Engineer: The target is a lipid/polyisoprenoid-binding YceI-like domain-containing protein from Bacteroidota.

Target sequence: MDKNLIYFLLILLFSSNVSINAQNFKVKEGTVSFKAKMPLNSYIGKSDDLQGAIDFKDGTLTFSVPVKSIKTDNEKRDGHMYELVKAEKNPNVFFEGEFIEDFNFEEKATQTLNVKGDFTLAGVTRKITIPIALKLVSEDTFQLIASWSLLITDYNLERPSIAFIKVNDKHDLSVEAILKKE

Starting minibinder sequence: SLIEFSEEQKEMIETVFGQLEEILDNGNLELLKEVIEFQLGNVSLELITSMFAYYFSQHPDLEKIEKLLEVAAEVLGLSEEEKEEVMEAVEAAQ

In silico complex, binder last:
């Protein structure tokens, strides 16, 4: 048997083993929140129903949260929020994107990476870039944290108001998630 | 203890409480409750107390203070003890 053929076969075996480490991870636990501000007050909307996946082989991310899973601890305000975004027609907030930078699986510390993609809210889609913090906490588990902001008028939403007192256009958003290998 | 407000915060308090006072004067109690919940619904008792004390130190009117605080206590779920605490702070600021 030719030594060059044996060496070639060994290289192929090692190459295939490297690709096995880049796999699909799905949200096991995930919390999303937003903070809305007005002149003398603020409130938080929160959901524990984040769904999504990261495919490290393709470098893609998908996330969604049901609009009606988002609560502000005020049922009247929740109802107004659902009407504002037309939740019956637009039942989910979506993000679909890709990594700009590659994750380094050799690094055990948290890595901050930029993702670029389509964010859909209230039936309006905008391309955004979000910095995400990812940590590989075991071979099968990632921690994800992200924070960013948006202007609700960019999604064709009117600023909620009562008696001419308006909620601030800028909303601060955050995500915390644990993702598990499938 | 009472919070000291910046000039910008004082302007915001004047605007919001001035509107509450006008709505109260017009007798629109349903709108008054809505604005109170909208603006004050997630605000701490310390901050509510400080804002009442500040505003009514600038705009003394015992009858309006009592009426407005009664509505605010109902909307915000203040106990009688908490309502009394606010009123004492307002009176001390006079």

All structures and binding effects here are computed predictions, not measurements.

Could N42->V, in a binder loop, boost affinity for the target?

Analyst: No, it is predicted to reduce binding. Binder N42 only grazes target N41, S42, Y43 and R77. With valine, the binder cannot be placed reliably on the target, so there are no new contacts to explain the loss. The starting sequence remains the working design.

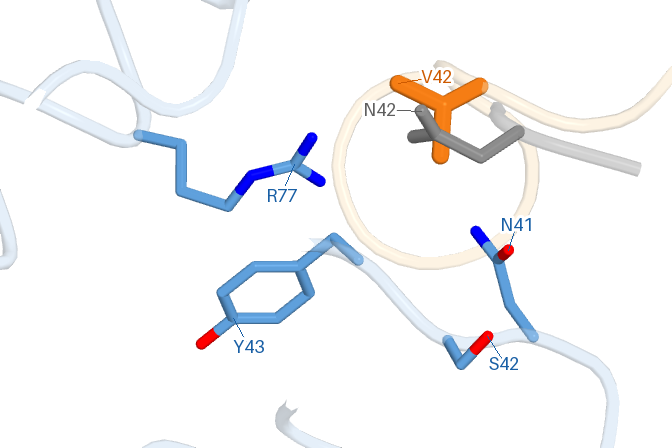
Binder N42->V, with the old side chain in gray, the new one in orange, and target N41, S42, Y43 and R77 in blue. Only one of the repeated predictions is pictured each time, with dashes for its possible hydrogen bonds; the description keeps to bonds found in a majority of the models.

Engineer: Does N42->D make the binder stickier?

Analyst: Yes, it is predicted to be stickier. Aspartate packs against and hydrogen-bonds to target N41, and forms a salt bridge with target R77. It is about the size of asparagine, so the negative charge probably accounts for the gain. Elsewhere, binder L40 now meets target L40, while binder Q39 loses a backbone hydrogen bond to target N41. D42 joins the working design.

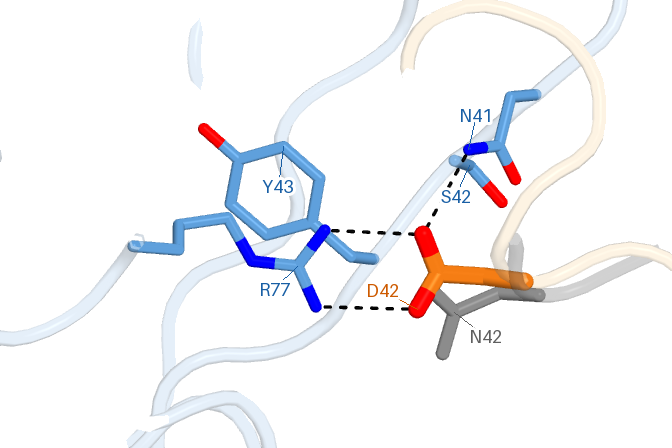
Binder N42->D beside target N41, S42, Y43 and R77.

Engineer: Does V43->N, next along the loop, make the association less stable?

Analyst: No, predicted stability is about the same. Packing against target N41 gives way to a hydrogen bond with the backbone of target L40, and binder Q19 loses its bond to the backbone of target A163. The changes may offset each other. V43 stays.

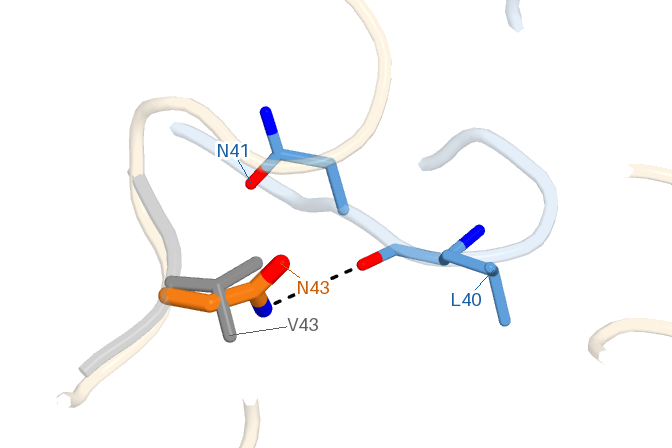
Binder V43->N with target L40 and N41.

Engineer: Could M51->Y, in the binder's third helix, boost binding?

Analyst: Yes, predicted binding improves. Methionine rests against target L40. Tyrosine keeps that contact and adds a hydrogen bond to the same residue's backbone. Its ring and hydroxyl seem to suit a spot that offers both a greasy side chain and a polar backbone. Y51 is carried forward.

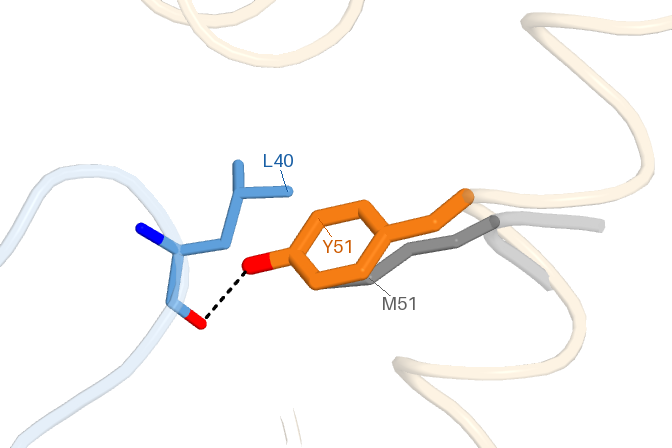
Binder M51->Y beside target L40.

Engineer: With Y51 in place, does V43->N destabilize the complex?

Analyst: No, computed stability is again about level. Asparagine makes the same trade, from packing on target N41 to bonding with the backbone of target L40. A new hydrogen bond apparently need not help when it replaces another contact. The working design keeps valine.

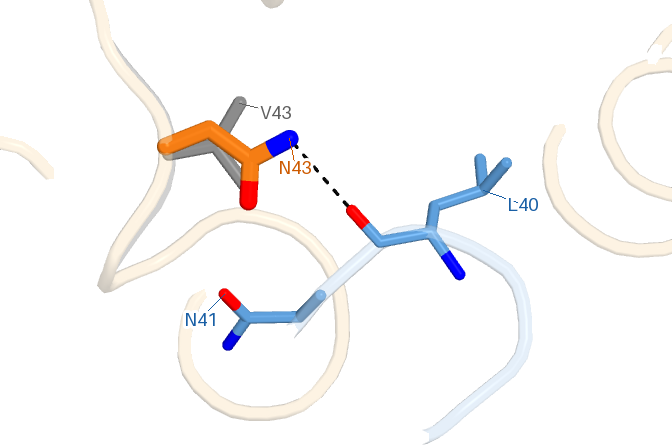
Binder V43->N near target L40 and N41.

Engineer: Does F38->G, in the second helix, make the binder stickier?

Analyst: No, it is modelled as less sticky. Phenylalanine nestles among target M38, S161, I162, I165 and V167, a mostly hydrophobic patch. Glycine retains only the backbone hydrogen bond to target N41. Leaving the patch uncovered probably costs more than a new salt bridge between binder E34 and target K76 returns. F38 stays.

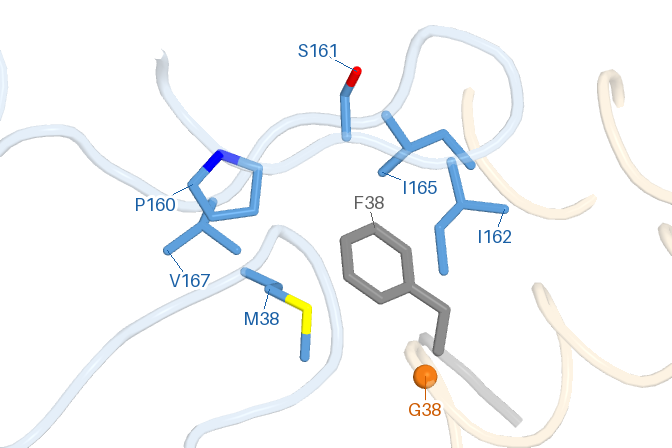
Binder F38->G with target M38, S161, I162, I165 and V167.

Engineer: Does V16->L, in the binder's first helix, make the association less stable?

Analyst: Yes, far less stable in the prediction. Valine touches target P39, L40 and I165, whereas leucine loses the proline. Binder M12 and I13 now reach target L40, and binder F17 no longer does. The longer side chain may shift how this helix sits on the target. V16 is retained.

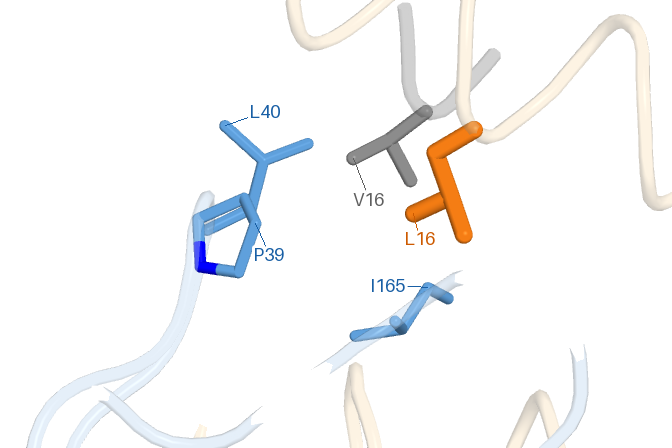
Binder V16->L with target P39, L40 and I165.

Engineer: Could D42->P, back in the binder loop, raise affinity?

Analyst: No, predicted affinity falls. Proline makes no lasting contact, giving up the hydrogen bonds to target N41 and the salt bridge to target R77. Binder F38 and V43 also lose packing, although binder V35 and G41 gain contacts. Along with the valine variant, this suggests the site prefers a polar, ideally acidic, residue. D42 stays.

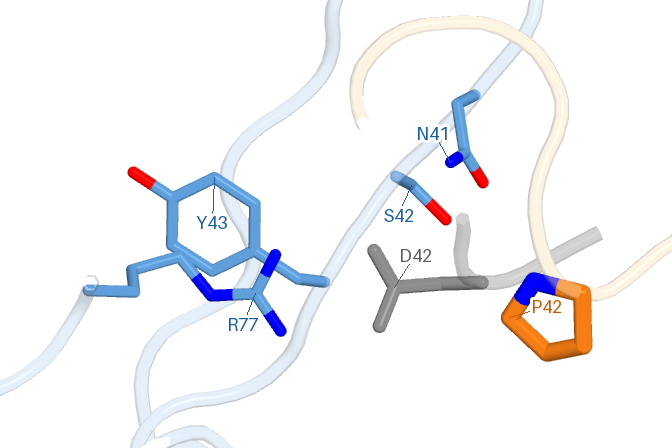
Binder D42->P beside target N41, S42, Y43 and R77.

Engineer: Does G41->P, in the same loop, make the binder grip more tightly?

Analyst: No, the predicted grip is weaker. Proline packs against target N41, which glycine only brushes. However, binder D42 loses a hydrogen bond to that residue, and binder F38 loses contact with target S161 and I165. The rigid ring may bend the loop unfavorably. Glycine is kept.

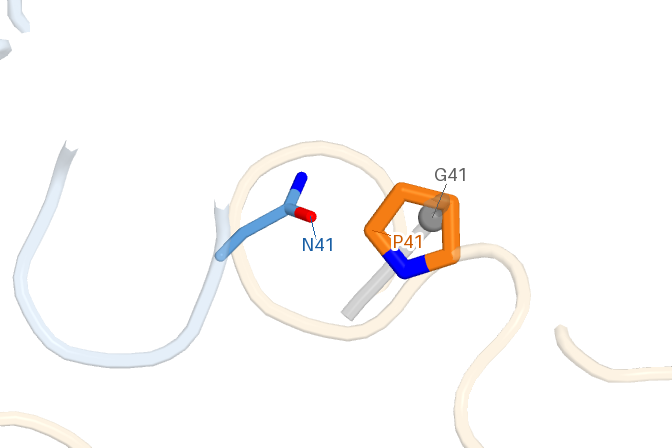
Binder G41->P next to target N41.

Engineer: Does binder F38->V make the complex less stable?

Analyst: Yes, it is predicted to be less stable. Valine keeps the packing on target M38 and I162 and the backbone bond to target N41, but misses target S161, I165 and V167. As with glycine, the likely problem is too little side chain to span the patch. F38 remains.

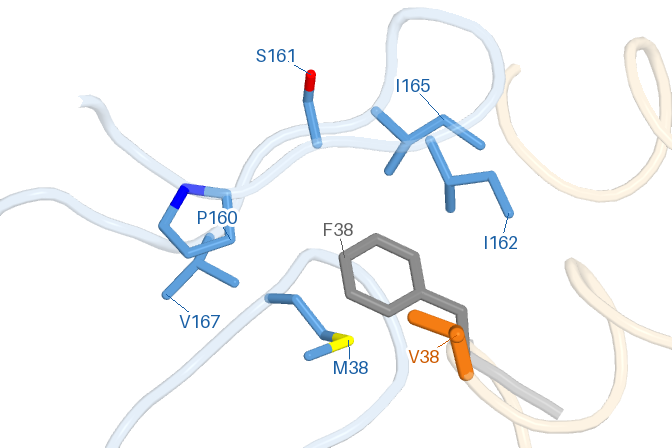
Binder F38->V with target M38, S161, I162, I165 and V167.

Engineer: Could Q19->V, in the binder's first helix, boost binding?

Analyst: Yes, it is expected to boost binding. Both glutamine in the working design and valine lie against target I165, so the contacts alone don't explain the gain. A compact nonpolar side chain may simply be a better neighbor for isoleucine. V19 joins D42 and Y51 in the working design.

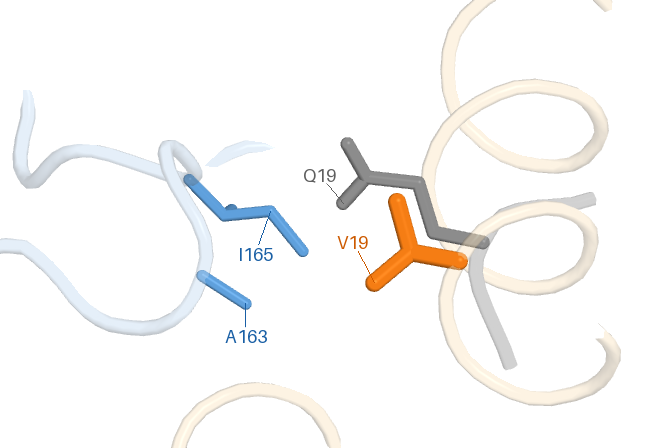
Binder Q19->V near target A163 and I165.

Engineer: Does F17->R, on that same helix, make the binder stickier?

Analyst: No, it is predicted to be much less sticky. Phenylalanine leans on target L40, while arginine finds no steady partner. Binder V16, V19 and F38 each lose packing, and binder F5 and Q9 move into contact with the target. Putting a charge in this hydrophobic cluster appears to displace the helix. F17 stays.

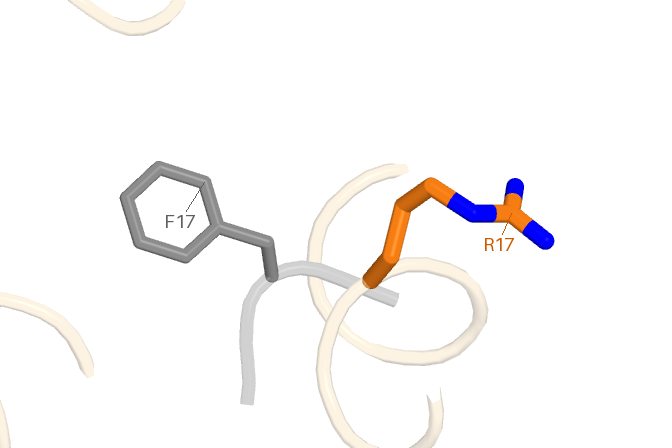
Binder F17->R, with the old binder overlaid on the new pose and no target residue near enough to draw.

Engineer: Does M12->L, earlier in that helix, loosen the association?

Analyst: No, modelled stability is about the same. Both side chains touch target P39, so leucine seems an adequate nonpolar substitute with nothing extra to offer. The working design keeps M12.

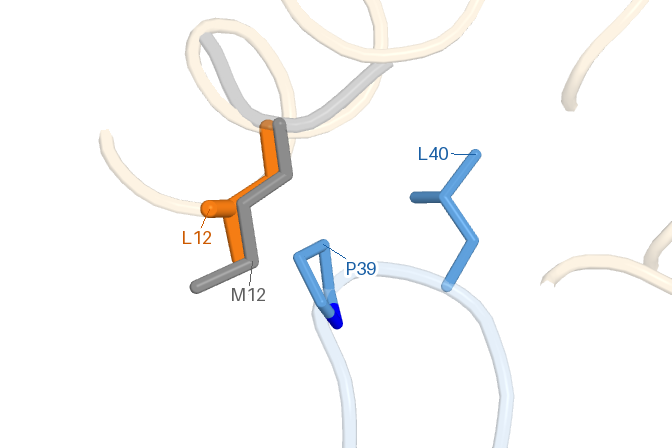
Binder M12->L with target P39 and L40.

Engineer: Could G41->A, in the binder loop, strengthen binding?

Analyst: No, computed binding weakens. Alanine gains a backbone hydrogen bond to target N41, but binder D42 loses a hydrogen bond and its packing there, and binder E37 loses its bond to target N74. Both alanine and proline disturb D42, which suggests that glycine's backbone freedom helps position its neighbor. G41 stays.

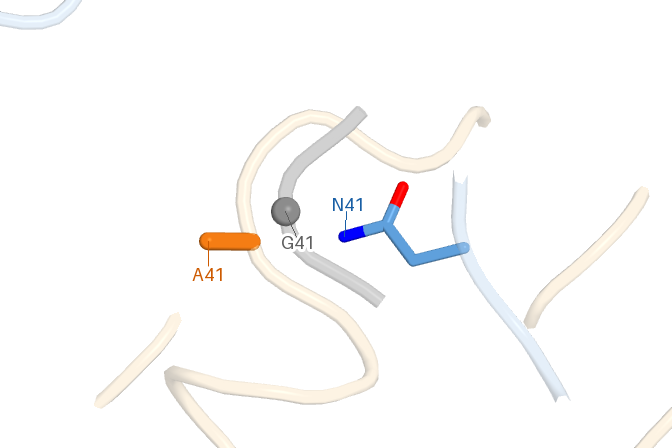
Binder G41->A next to target N41.

Engineer: Does L40->S, at the end of the binder's second helix, make it stickier?

Analyst: No, it is far less sticky in the prediction. Binder L40 packs against target L40, and serine swaps that for a backbone hydrogen bond to target R77. Binder E37, F38 and Q39 each lose a contact, while binder I13, L31 and V35 gain packing. Removing the leucine pairing seems to unsettle the wider interface. The mutation is not kept.

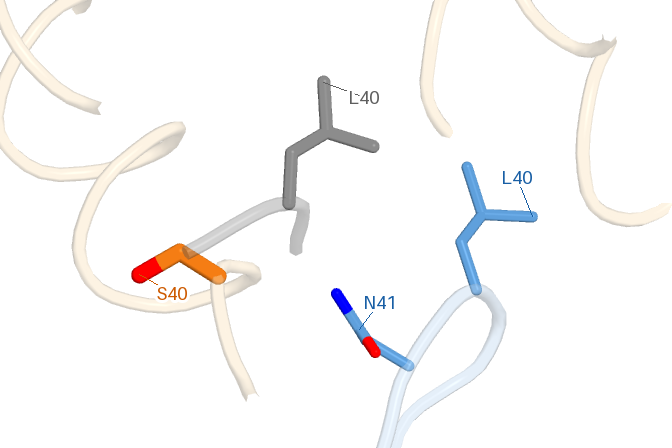
Binder L40->S beside target L40 and N41.

Engineer: Does binder M12->F make the association less stable?

Analyst: No, predicted stability is about unchanged. Phenylalanine rests on target P39 just as methionine and leucine do, so this position appears tolerant of different nonpolar shapes. M12 stays.

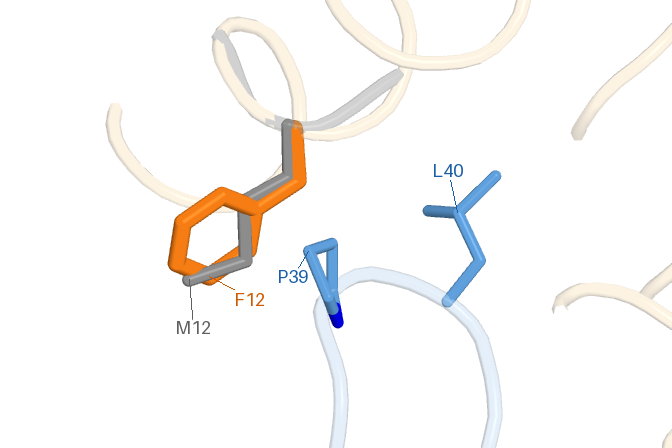
Binder M12->F with target P39 and L40.

Engineer: Which design comes out best overall?

Analyst: The one carrying Q19->V + N42->D + M51->Y. It is predicted to bind far better than the starting design, and its interface is modelled with confidence.

Final sequence: SLIEFSEEQKEMIETVFGVLEEILDNGNLELLKEVIEFQLGDVSLELITSYFAYYFSQHPDLEKIEKLLEVAAEVLGLSEEEKEEVMEAVEAAQ

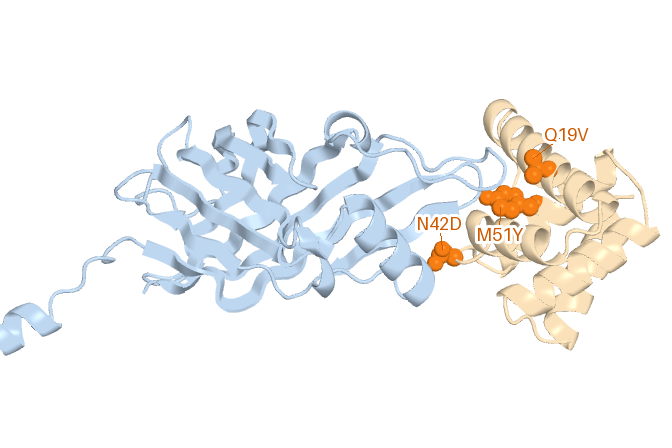
The whole final complex, with the target in pale blue, the binder in pale orange and the side chains that differ from the start as orange spheres.

Engineer: What does this target want from a binder?

Analyst: The predictions favor well-fitted hydrophobic cover for two target loops, one bearing P39 and L40, the other I162, I165 and V167. On the binder, that means a large aromatic at 38, compact valines at 16 and 19, and F17 and L40 against target L40. Binder position 12 accepts methionine, leucine or phenylalanine about equally.

They also favor particular polar contacts: binder Y51 bonding to the backbone of target L40 while preserving packing, and acidic binder D42 engaging target N41 and R77, with a flexible glycine just before it.

The binder changes they disfavor are shrinking F38, lengthening V16, putting charged or polar residues at 17 or 40, replacing G41, and placing valine or proline at 42. The largest predicted losses come at binder positions 16, 17 and 40, all of which touch target L40.